Target, an RDD family protein from a Chloroflexota bacterium (possibly a single domain): MQASGGQVEATVAGYTPSLPRPIYDFTHLQVHQLFTRLYLLRLRGREPAPGPRASSEDRFRAASVDVAFCLTLARVTGRPRWGRTLAIAIAYHVACWSTSGRTLGGVVMRQRVVSVDGSRLTPTQSLLRLALLPASWLLRRPLHDDLASTEVIAD

Starting nanobody, numbered sequentially along the chain: QVQLVESGGGLVQPGGSLRLSCAASGIDFEDSAPGWYRQAPGKQRELVARSYIDGRIRYADSVKGRFTISRDNDKSTVYLQMNSLKPEDTAVYYCNILTKHPFFFFYSESWGQGTQVTVSS

Predicted starting complex, target first:
Amino acid sequence: MQASGGQVEATVAGYTPSLPRPIYDFTHLQVHQLFTRLYLLRLRGREPAPGPRASSEDRFRAASVDVAFCLTLARVTGRPRWGRTLAIAIAYHVACWSTSGRTLGGVVMRQRVVSVDGSRLTPTQSLLRLALLPASWLLRRPLHDDLASTEVIAD
Amino acid sequence: QVQLVESGGGLVQPGGSLRLSCAASGIDFEDSAPGWYRQAPGKQRELVARSYIDGRIRYADSVKGRFTISRDNDKSTVYLQMNSLKPEDTAVYYCNILTKHPFFFFYSESWGQGTQVTVSS
Repeated sequence: MQASGGQVEATVAGYTPSLPRPIYDFTHLQVHQLFTRLYLLRLRGREPAPGPRASSEDRFRAASVDVAFCLTLARVTGRPRWGRTLAIAIAYHVACWSTSGRTLGGVVMRQRVVSVDGSRLTPTQSLLRLALLPASWLLRRPLHDDLASTEVIAD
Repeated sequence: QVQLVESGGGLVQPGGSLRLSCAASGIDFEDSAPGWYRQAPGKQRELVARSYIDGRIRYADSVKGRFTISRDNDKSTVYLQMNSLKPEDTAVYYCNILTKHPFFFFYSESWGQGTQVTVSS
């Protein structure tokens, strides 16, 4: 059985009842912190944002621009498959949020996604935020920003 | 082990000034977001000011123009200069520091013990 820092290495064992140790430790810590974040949000509410929060209307308009861009990019650059479109959307959002905090929609609507401490999002924050967007829309709550510890600010 | 030591509180007359300090140890202060909260008797703790990592500064509306937050990364210290103090500013002031883990999506919060500020004639 092998473990390496930050990397997953598959090992041959008679059966696979559990994840390799580095993956287990990483995912367990993330899940624990997610539940801790939810608990603290319920007790204290959200930390005040680093700047004026973007309105729901402006955030919706920015998201619409981003969806249109991702769909257009998927059609123009190759075979339009659901997997390709999803991969483009993931790469686009993770790259934009993790570098400048602005997607094309963010540029158009003069808004930026930042971490609650004002720093750039990590790729992990960006992935979590993106994965939670459908749930946020269904529940009409900002779960993606709450759980990923992010804010959308007007600037 | 994280330790936050607040100082500079006290009794002052309306219109006076105080400078609060919070010296931090046991954290990477350069990659943190220090700030000040206050809690008046019978009220919830509220953010007074925060110095964010990207250089943004947030003030509560009630203190804008009167309070100034600053930081000295070399001394791992955050300051709150409070000018034109009003009786409404009477509260326990707490140092609070946010630190982000570089590979996770969680944050740690560190709190000081608080320093009393009383503004009365």

All structures and mutational effects described here were predicted computationally rather than measured.

## Variant 1: R56Y

R56Y, in CDR2, was expected to reduce affinity sharply relative to the starting design, which served as the first reference. Arg56 had formed a salt bridge with target Asp155 and rested against Pro50 and Ile153, although it also lay near the like charge of target Arg112. The variant could not be placed reliably on the target, leaving the cause of the decline unclear.

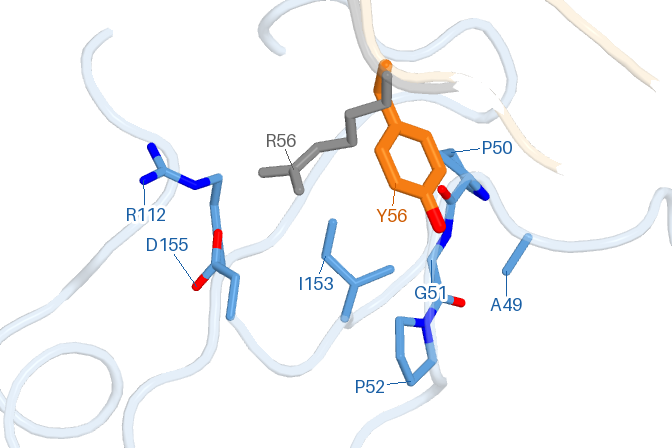
R56Y laid onto the reference pose, with the old side chain gray, the new one orange, and target residues including Pro50, Arg112 and Asp155 blue. The close-ups each come from a single predicted structure, whose polar contacts are dashed; the description keeps to bonds found in a majority of the models.

## Variant 2: Y52I/D54Q/F105L

Y52I/D54Q/F105L was expected to hurt considerably. In CDR2, Tyr52 had hydrogen-bonded to the target's Pro48 backbone and contacted Pro50 and Val116–Gly118, while Asp54 touched target Gly118. In CDR3, Phe105 had lain against target Gln30, Thr124 and Leu128. Removing the aromatic rings may have been costly, but no dependable binding geometry emerged and the mutations could not be separated.

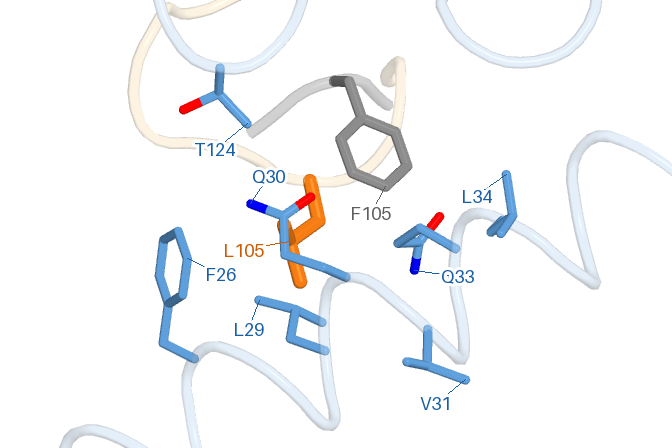
F105L superimposed on the reference pose near target Gln30, Leu34 and Thr124.

## Variant 3: R50E/L98F/F104M

A large loss of affinity was predicted for R50E/L98F/F104M. Arg50 in CDR2 and Leu98 in CDR3 had only grazed target Glu47 and Val116, respectively, whereas Phe104 sat against the target's helical residues Phe26, Leu29 and Gln30. A glutamate near target Glu47 could be repulsive, but the model was too uncertain to identify a cause.

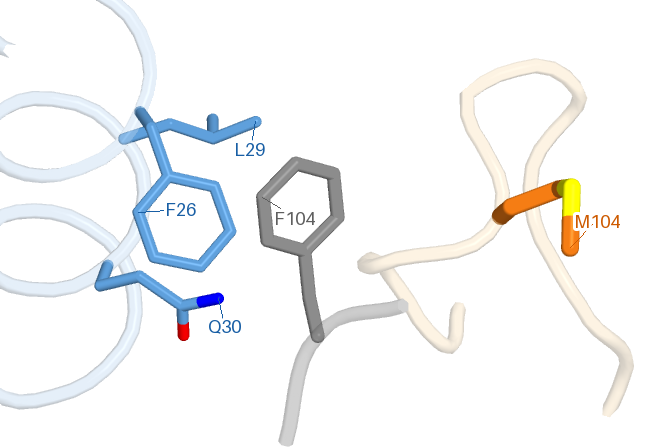
F104M on the reference pose, beside target Phe26, Leu29 and Gln30.

## Variant 4: I53V/R56Y/Y107H

I53V/R56Y/Y107H was expected to enhance affinity and became the reference. Val53 preserved the isoleucine's backbone hydrogen bond to target Asp117. Tyr56 gave up the Asp155 salt bridge, removed a positive charge near target Arg112 and lay against target Pro50 and Gly51. In CDR3, His107 still touched target Val116 and Asp117 but lacked the tyrosine's hydrogen bonds to Ser115 and Asp117.

Elsewhere, binder Asp54 gained a salt bridge with target Arg112, and binder Arg58 a hydrogen bond to the target's Gly51 backbone. Because R56Y alone had been unfavorable, its effect appeared to depend on the accompanying mutations, and none could be credited individually.

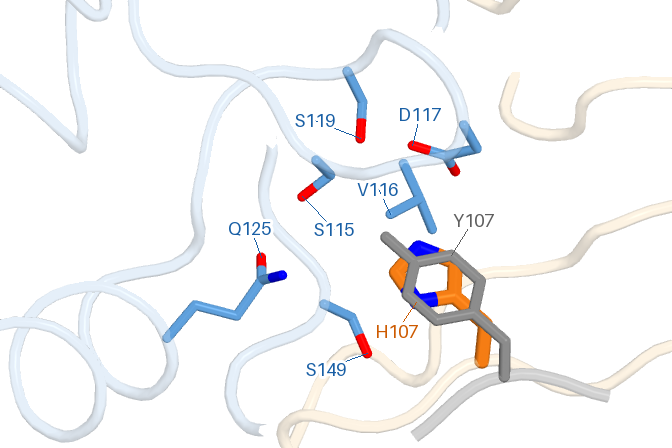
Y107H with target Ser115, Val116, Asp117 and Ser149.

## Variant 5: F105L

On its own, F105L was expected to reduce affinity. In the new reference, Phe105 reached across target Gln30, Leu34, Thr124, Gln125 and Leu128, whereas leucine retained only Thr124 and Leu128. The larger ring probably bridged these two helical segments in a way that leucine could not.

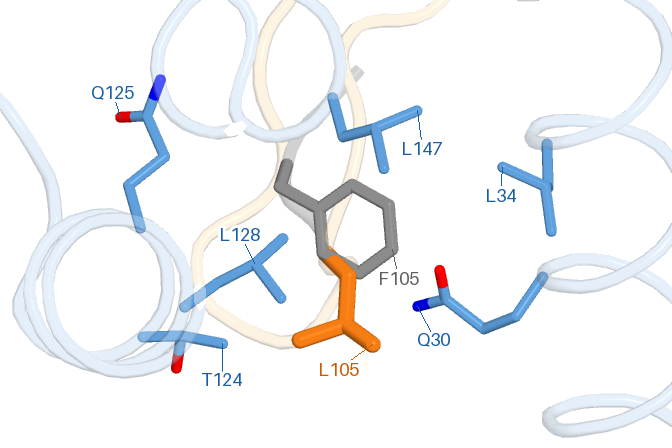
F105L among target Gln30, Leu34, Thr124 and Leu128.

## Variant 6: H107R

H107R was expected to hurt severely. Arginine abandoned the histidine's contacts with target Val116 and Asp117 for Ser149. Binder Phe106 picked up target Leu128 and Leu147, but Phe105 lost target Gln30 and Gln125, suggesting that the long, charged side chain disturbed the seating of CDR3.

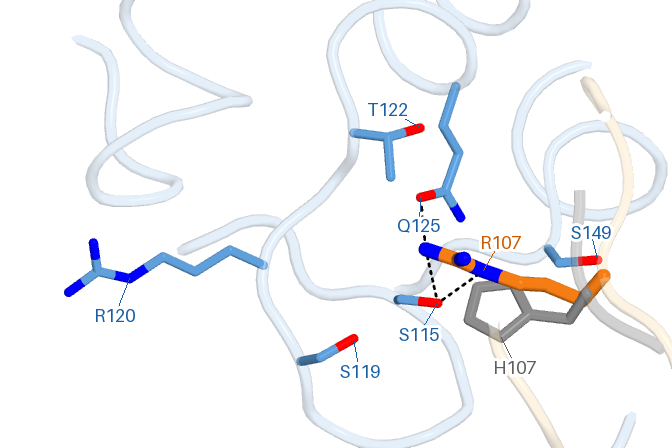
H107R near target Ser115, Gln125 and Ser149, with the reference binder laid onto the new pose.

## Variant 7: K100S

Predicted affinity fell steeply with K100S in CDR3. Lys100 had hydrogen-bonded to target Ser119 and the Arg120 backbone while touching Thr122. Serine was presumably too short to reach these loop residues, although the variant gave no trustworthy complex in which to check this.

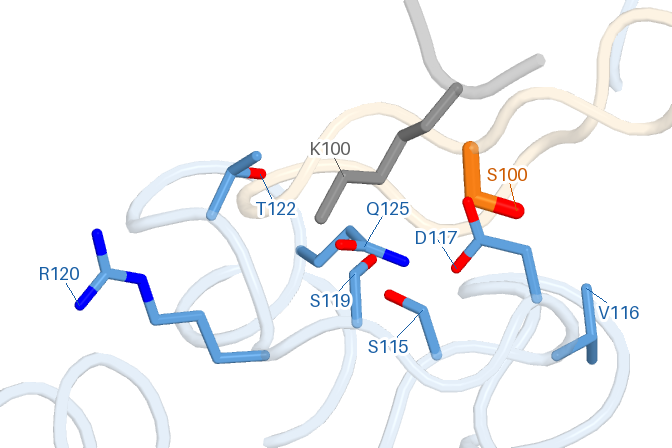
K100S overlaid on the reference pose near target Ser119, Arg120 and Thr122.

## Variant 8: D54N/F103H/H107F

The combination D54N/F103H/H107F was expected to reduce affinity greatly. Asp54 had paired with target Arg112, Phe103 in CDR3 had only brushed target Phe26 and Thr124, and His107 had contacted target Val116 and Asp117. The variant's placement was uncertain, so the loss could not be traced to any one mutation.

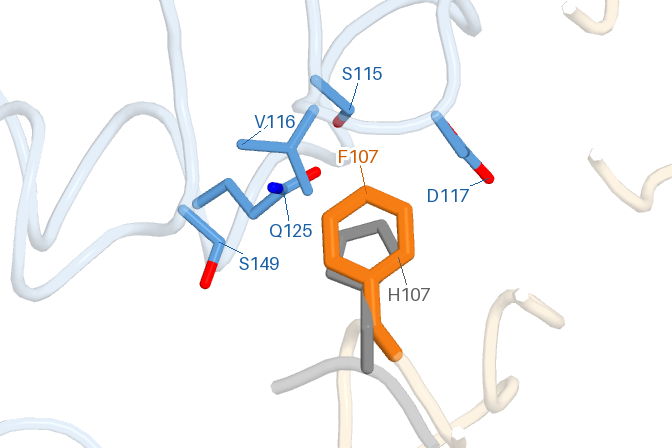
H107F on the reference pose, next to target Val116, Asp117 and Ser149.

## Variant 9: V53Y

V53Y was expected to hurt substantially. Tyrosine kept the backbone hydrogen bond to target Asp117 and the contact with Ser119, but no longer nestled against Asp117. Binder Asp54 also lost target Gly118, and Phe105 lost target Gln125. Despite gains elsewhere, including a hydrogen bond from framework Tyr37 to target Arg44, the bulky ring seemed to fit poorly against this loop.

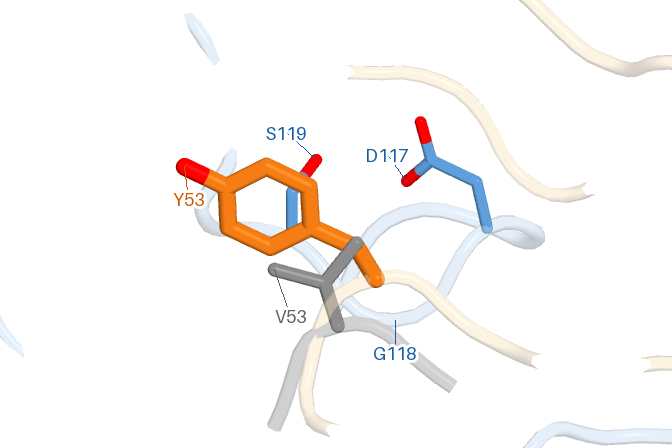
V53Y beside target Asp117, Gly118 and Ser119.

## Variant 10: Y56L/F104L/F105N

Much weaker binding was predicted for Y56L/F104L/F105N. Leu56 made only glancing contact where tyrosine had covered target Pro50 and Gly51. Leu104 kept target Gln30 but lost Phe26 and Leu29. Asn105 gained a backbone hydrogen bond to target Ser149 yet retained only Gln125 of the ring's former partners. The combined loss of aromatic surface was a likely explanation.

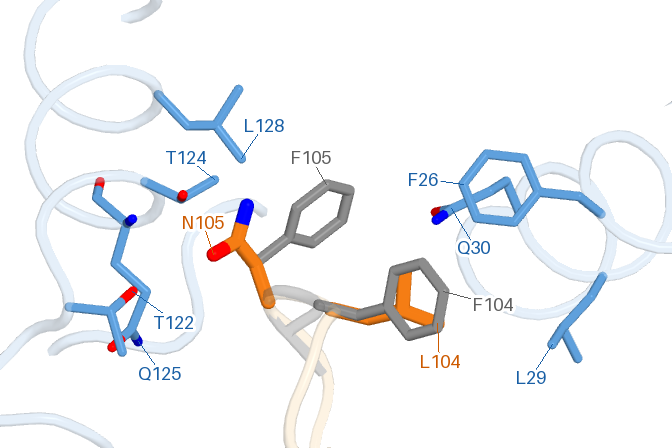
F104L/F105N with target Phe26, Leu29, Gln30 and Gln125.

## Variant 11: K100V/F104Q

K100V/F104Q was expected to reduce affinity markedly. The nanobody adopted a different orientation, in which Val100 met target Tyr39 and Leu40 instead of the Ser119–Thr122 loop, and Gln104 found no lasting partner. Losing both the lysine's hydrogen bonds and the phenylalanine's helical contacts may have left the original orientation poorly anchored.

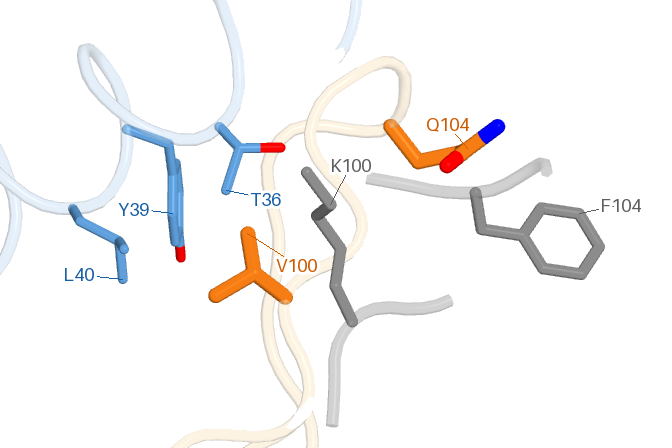
K100V/F104Q with target Thr36, Tyr39 and Leu40, the reference binder being laid onto the new pose.

## Variant 12: Y52R

Y52R was expected to hurt badly. Tyr52 had hydrogen-bonded to the target's Pro48 backbone and lain against Pro50, Asp117 and Gly118. No reliable arrangement was found for the arginine variant, so it remained an inference that a rigid ring suited the space between these loops better than a flexible, charged chain.

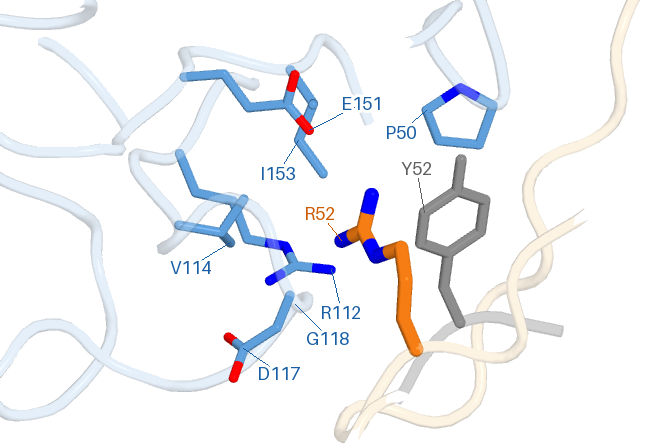
Y52R near target Pro50, Arg112, Asp117 and Gly118.

## Variant 13: D54N/I57L

D54N/I57L was expected to help, and both CDR2 mutations were carried into the reference. Asn54 exchanged the salt bridge with target Arg112 for a hydrogen bond to the target's Pro50 backbone and a backbone-to-backbone bond with Gly118. An amide can donate a hydrogen bond to a carbonyl, which a carboxylate cannot. Binder position 57 made no persistent target contact before or after, making Asn54 the likelier contributor, although it was not tested alone.

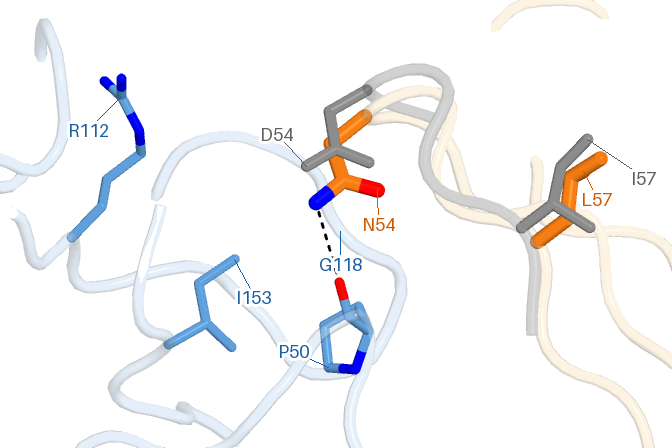
D54N/I57L with target Pro50, Arg112, Gly118 and Ile153.

## Variant 14: Y56L/F105S/H107Q

Y56L/F105S/H107Q was expected to cause a large drop in affinity. Leu56 held target Pro50 but lost Gly51 and Pro52, and Ser105 scarcely reached the target where phenylalanine had met Gln30 and Leu128. Gln107 preserved the histidine's contacts and added target Ser149. Binder Asn54 lost its backbone bond to target Gly118, and Phe106 lost target Gln33. Smaller side chains at 56 and 105 again appeared to thin the interface.

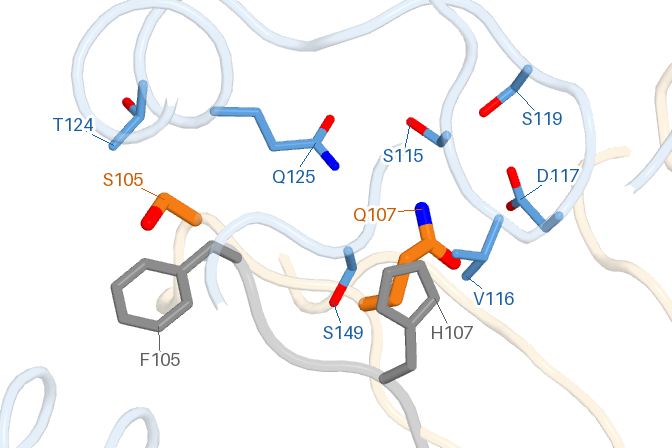
F105S/H107Q near target Val116, Asp117, Thr124 and Ser149.

## Variant 15: L98W

L98W was expected to enhance affinity and was retained in the reference. Leucine had contacted target Val116 and Asp117, whereas tryptophan spanned Asp117 and Glu47, on separate loops. Binder Lys100 gained a hydrogen bond to target Ser115, and Phe104 and Phe105 traded contact with target Gln30 for interactions with Gln33, while binder Ala33 lost target Asp117. The broad indole may have helped both by bridging the loops and by reseating CDR3.

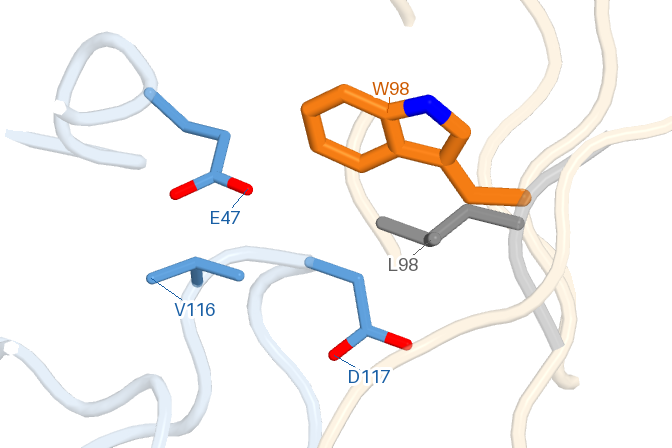
L98W with target Glu47, Val116 and Asp117.

## Variant 16: Y52K/E109I

Y52K/E109I was expected to hurt greatly. Lys52 kept the tyrosine's contacts with target Pro50 and Asp117, adding a salt bridge to Glu47 and hydrogen bonds to the Pro48 and Val116 backbones. However, Ile109 in CDR3 forfeited the salt bridge with target Arg44, the binder shifted, and Phe104 and Phe105 lost target Gln33. The new polar contacts apparently did not compensate.

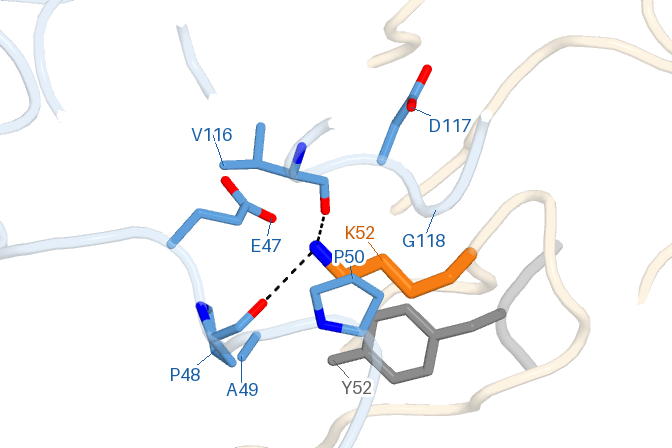
Y52K among target Glu47, Pro48, Pro50, Val116 and Asp117.

## Variant 17: P102V

Lower affinity was expected from P102V in CDR3. Proline and valine both only skimmed target Thr122 and Thr124, so direct contacts did not explain the result. Binder Ala33 regained target Asp117, but Phe105 lost target Gln33 and Arg37. Proline may have restrained the loop in a shape that presented Phe105 to the helix.

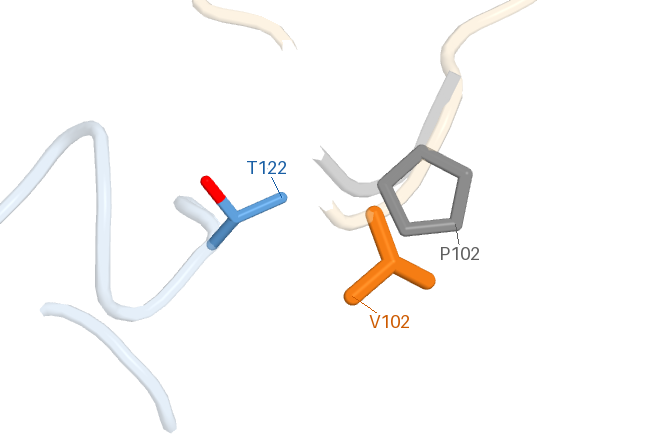
P102V beside target Thr122.

## Final design and predicted preferences

Variant 15 was the best design overall, carrying I53V/D54N/R56Y/I57L/L98W/Y107H. It was expected to bind far better than the starting nanobody, and its interface was modelled with confidence.

Final sequence: QVQLVESGGGLVQPGGSLRLSCAASGIDFEDSAPGWYRQAPGKQRELVARSYVNGYLRYADSVKGRFTISRDNDKSTVYLQMNSLKPEDTAVYYCNIWTKHPFFFFHSESWGQGTQVTVSS

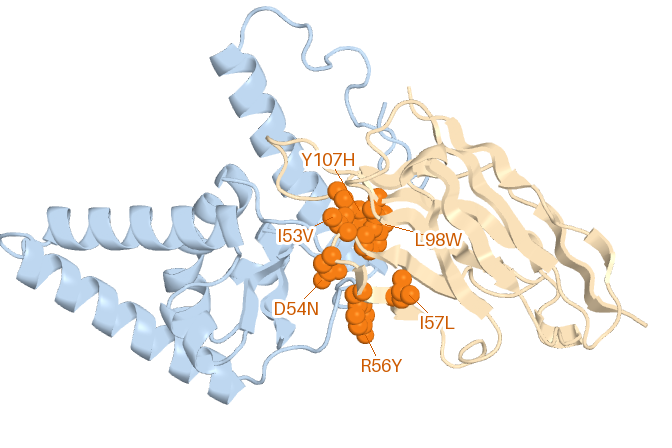
The final complex, with the target pale blue, the binder pale orange and the side chains that differ from the start as orange spheres.

Against the target's helices, the predictions favored an aromatic CDR3 tip, Phe103–Phe106, preceded by Pro102. Phe105 had the clearest support, lying among target Gln33, Leu34, Arg37, Thr124, Gln125, Leu128 and Leu147. Around this patch, the preferred binder had a large ring at 98 spanning target Glu47 and Asp117, and a long hydrogen-bond donor, Lys100, reaching target Ser115, Ser119, Gln125 and the Arg120 backbone. It also kept histidine at 107 and paired Glu109 with target Arg44, although the value of that salt bridge was never isolated.

Against the target's Pro48–Gly51 and Asp117–Ser119 loops, the predictions favored a close-fitting CDR2 that hydrogen-bonded to exposed backbone. This meant tyrosine at 52, a compact aliphatic residue at 53 and, on evidence from combined mutations, asparagine at 54 and tyrosine at 56. They disfavored shrinking Phe105 or Lys100, replacing Pro102 with valine, adding a bulky ring at 53, and placing long, positively charged side chains at 52 or 107.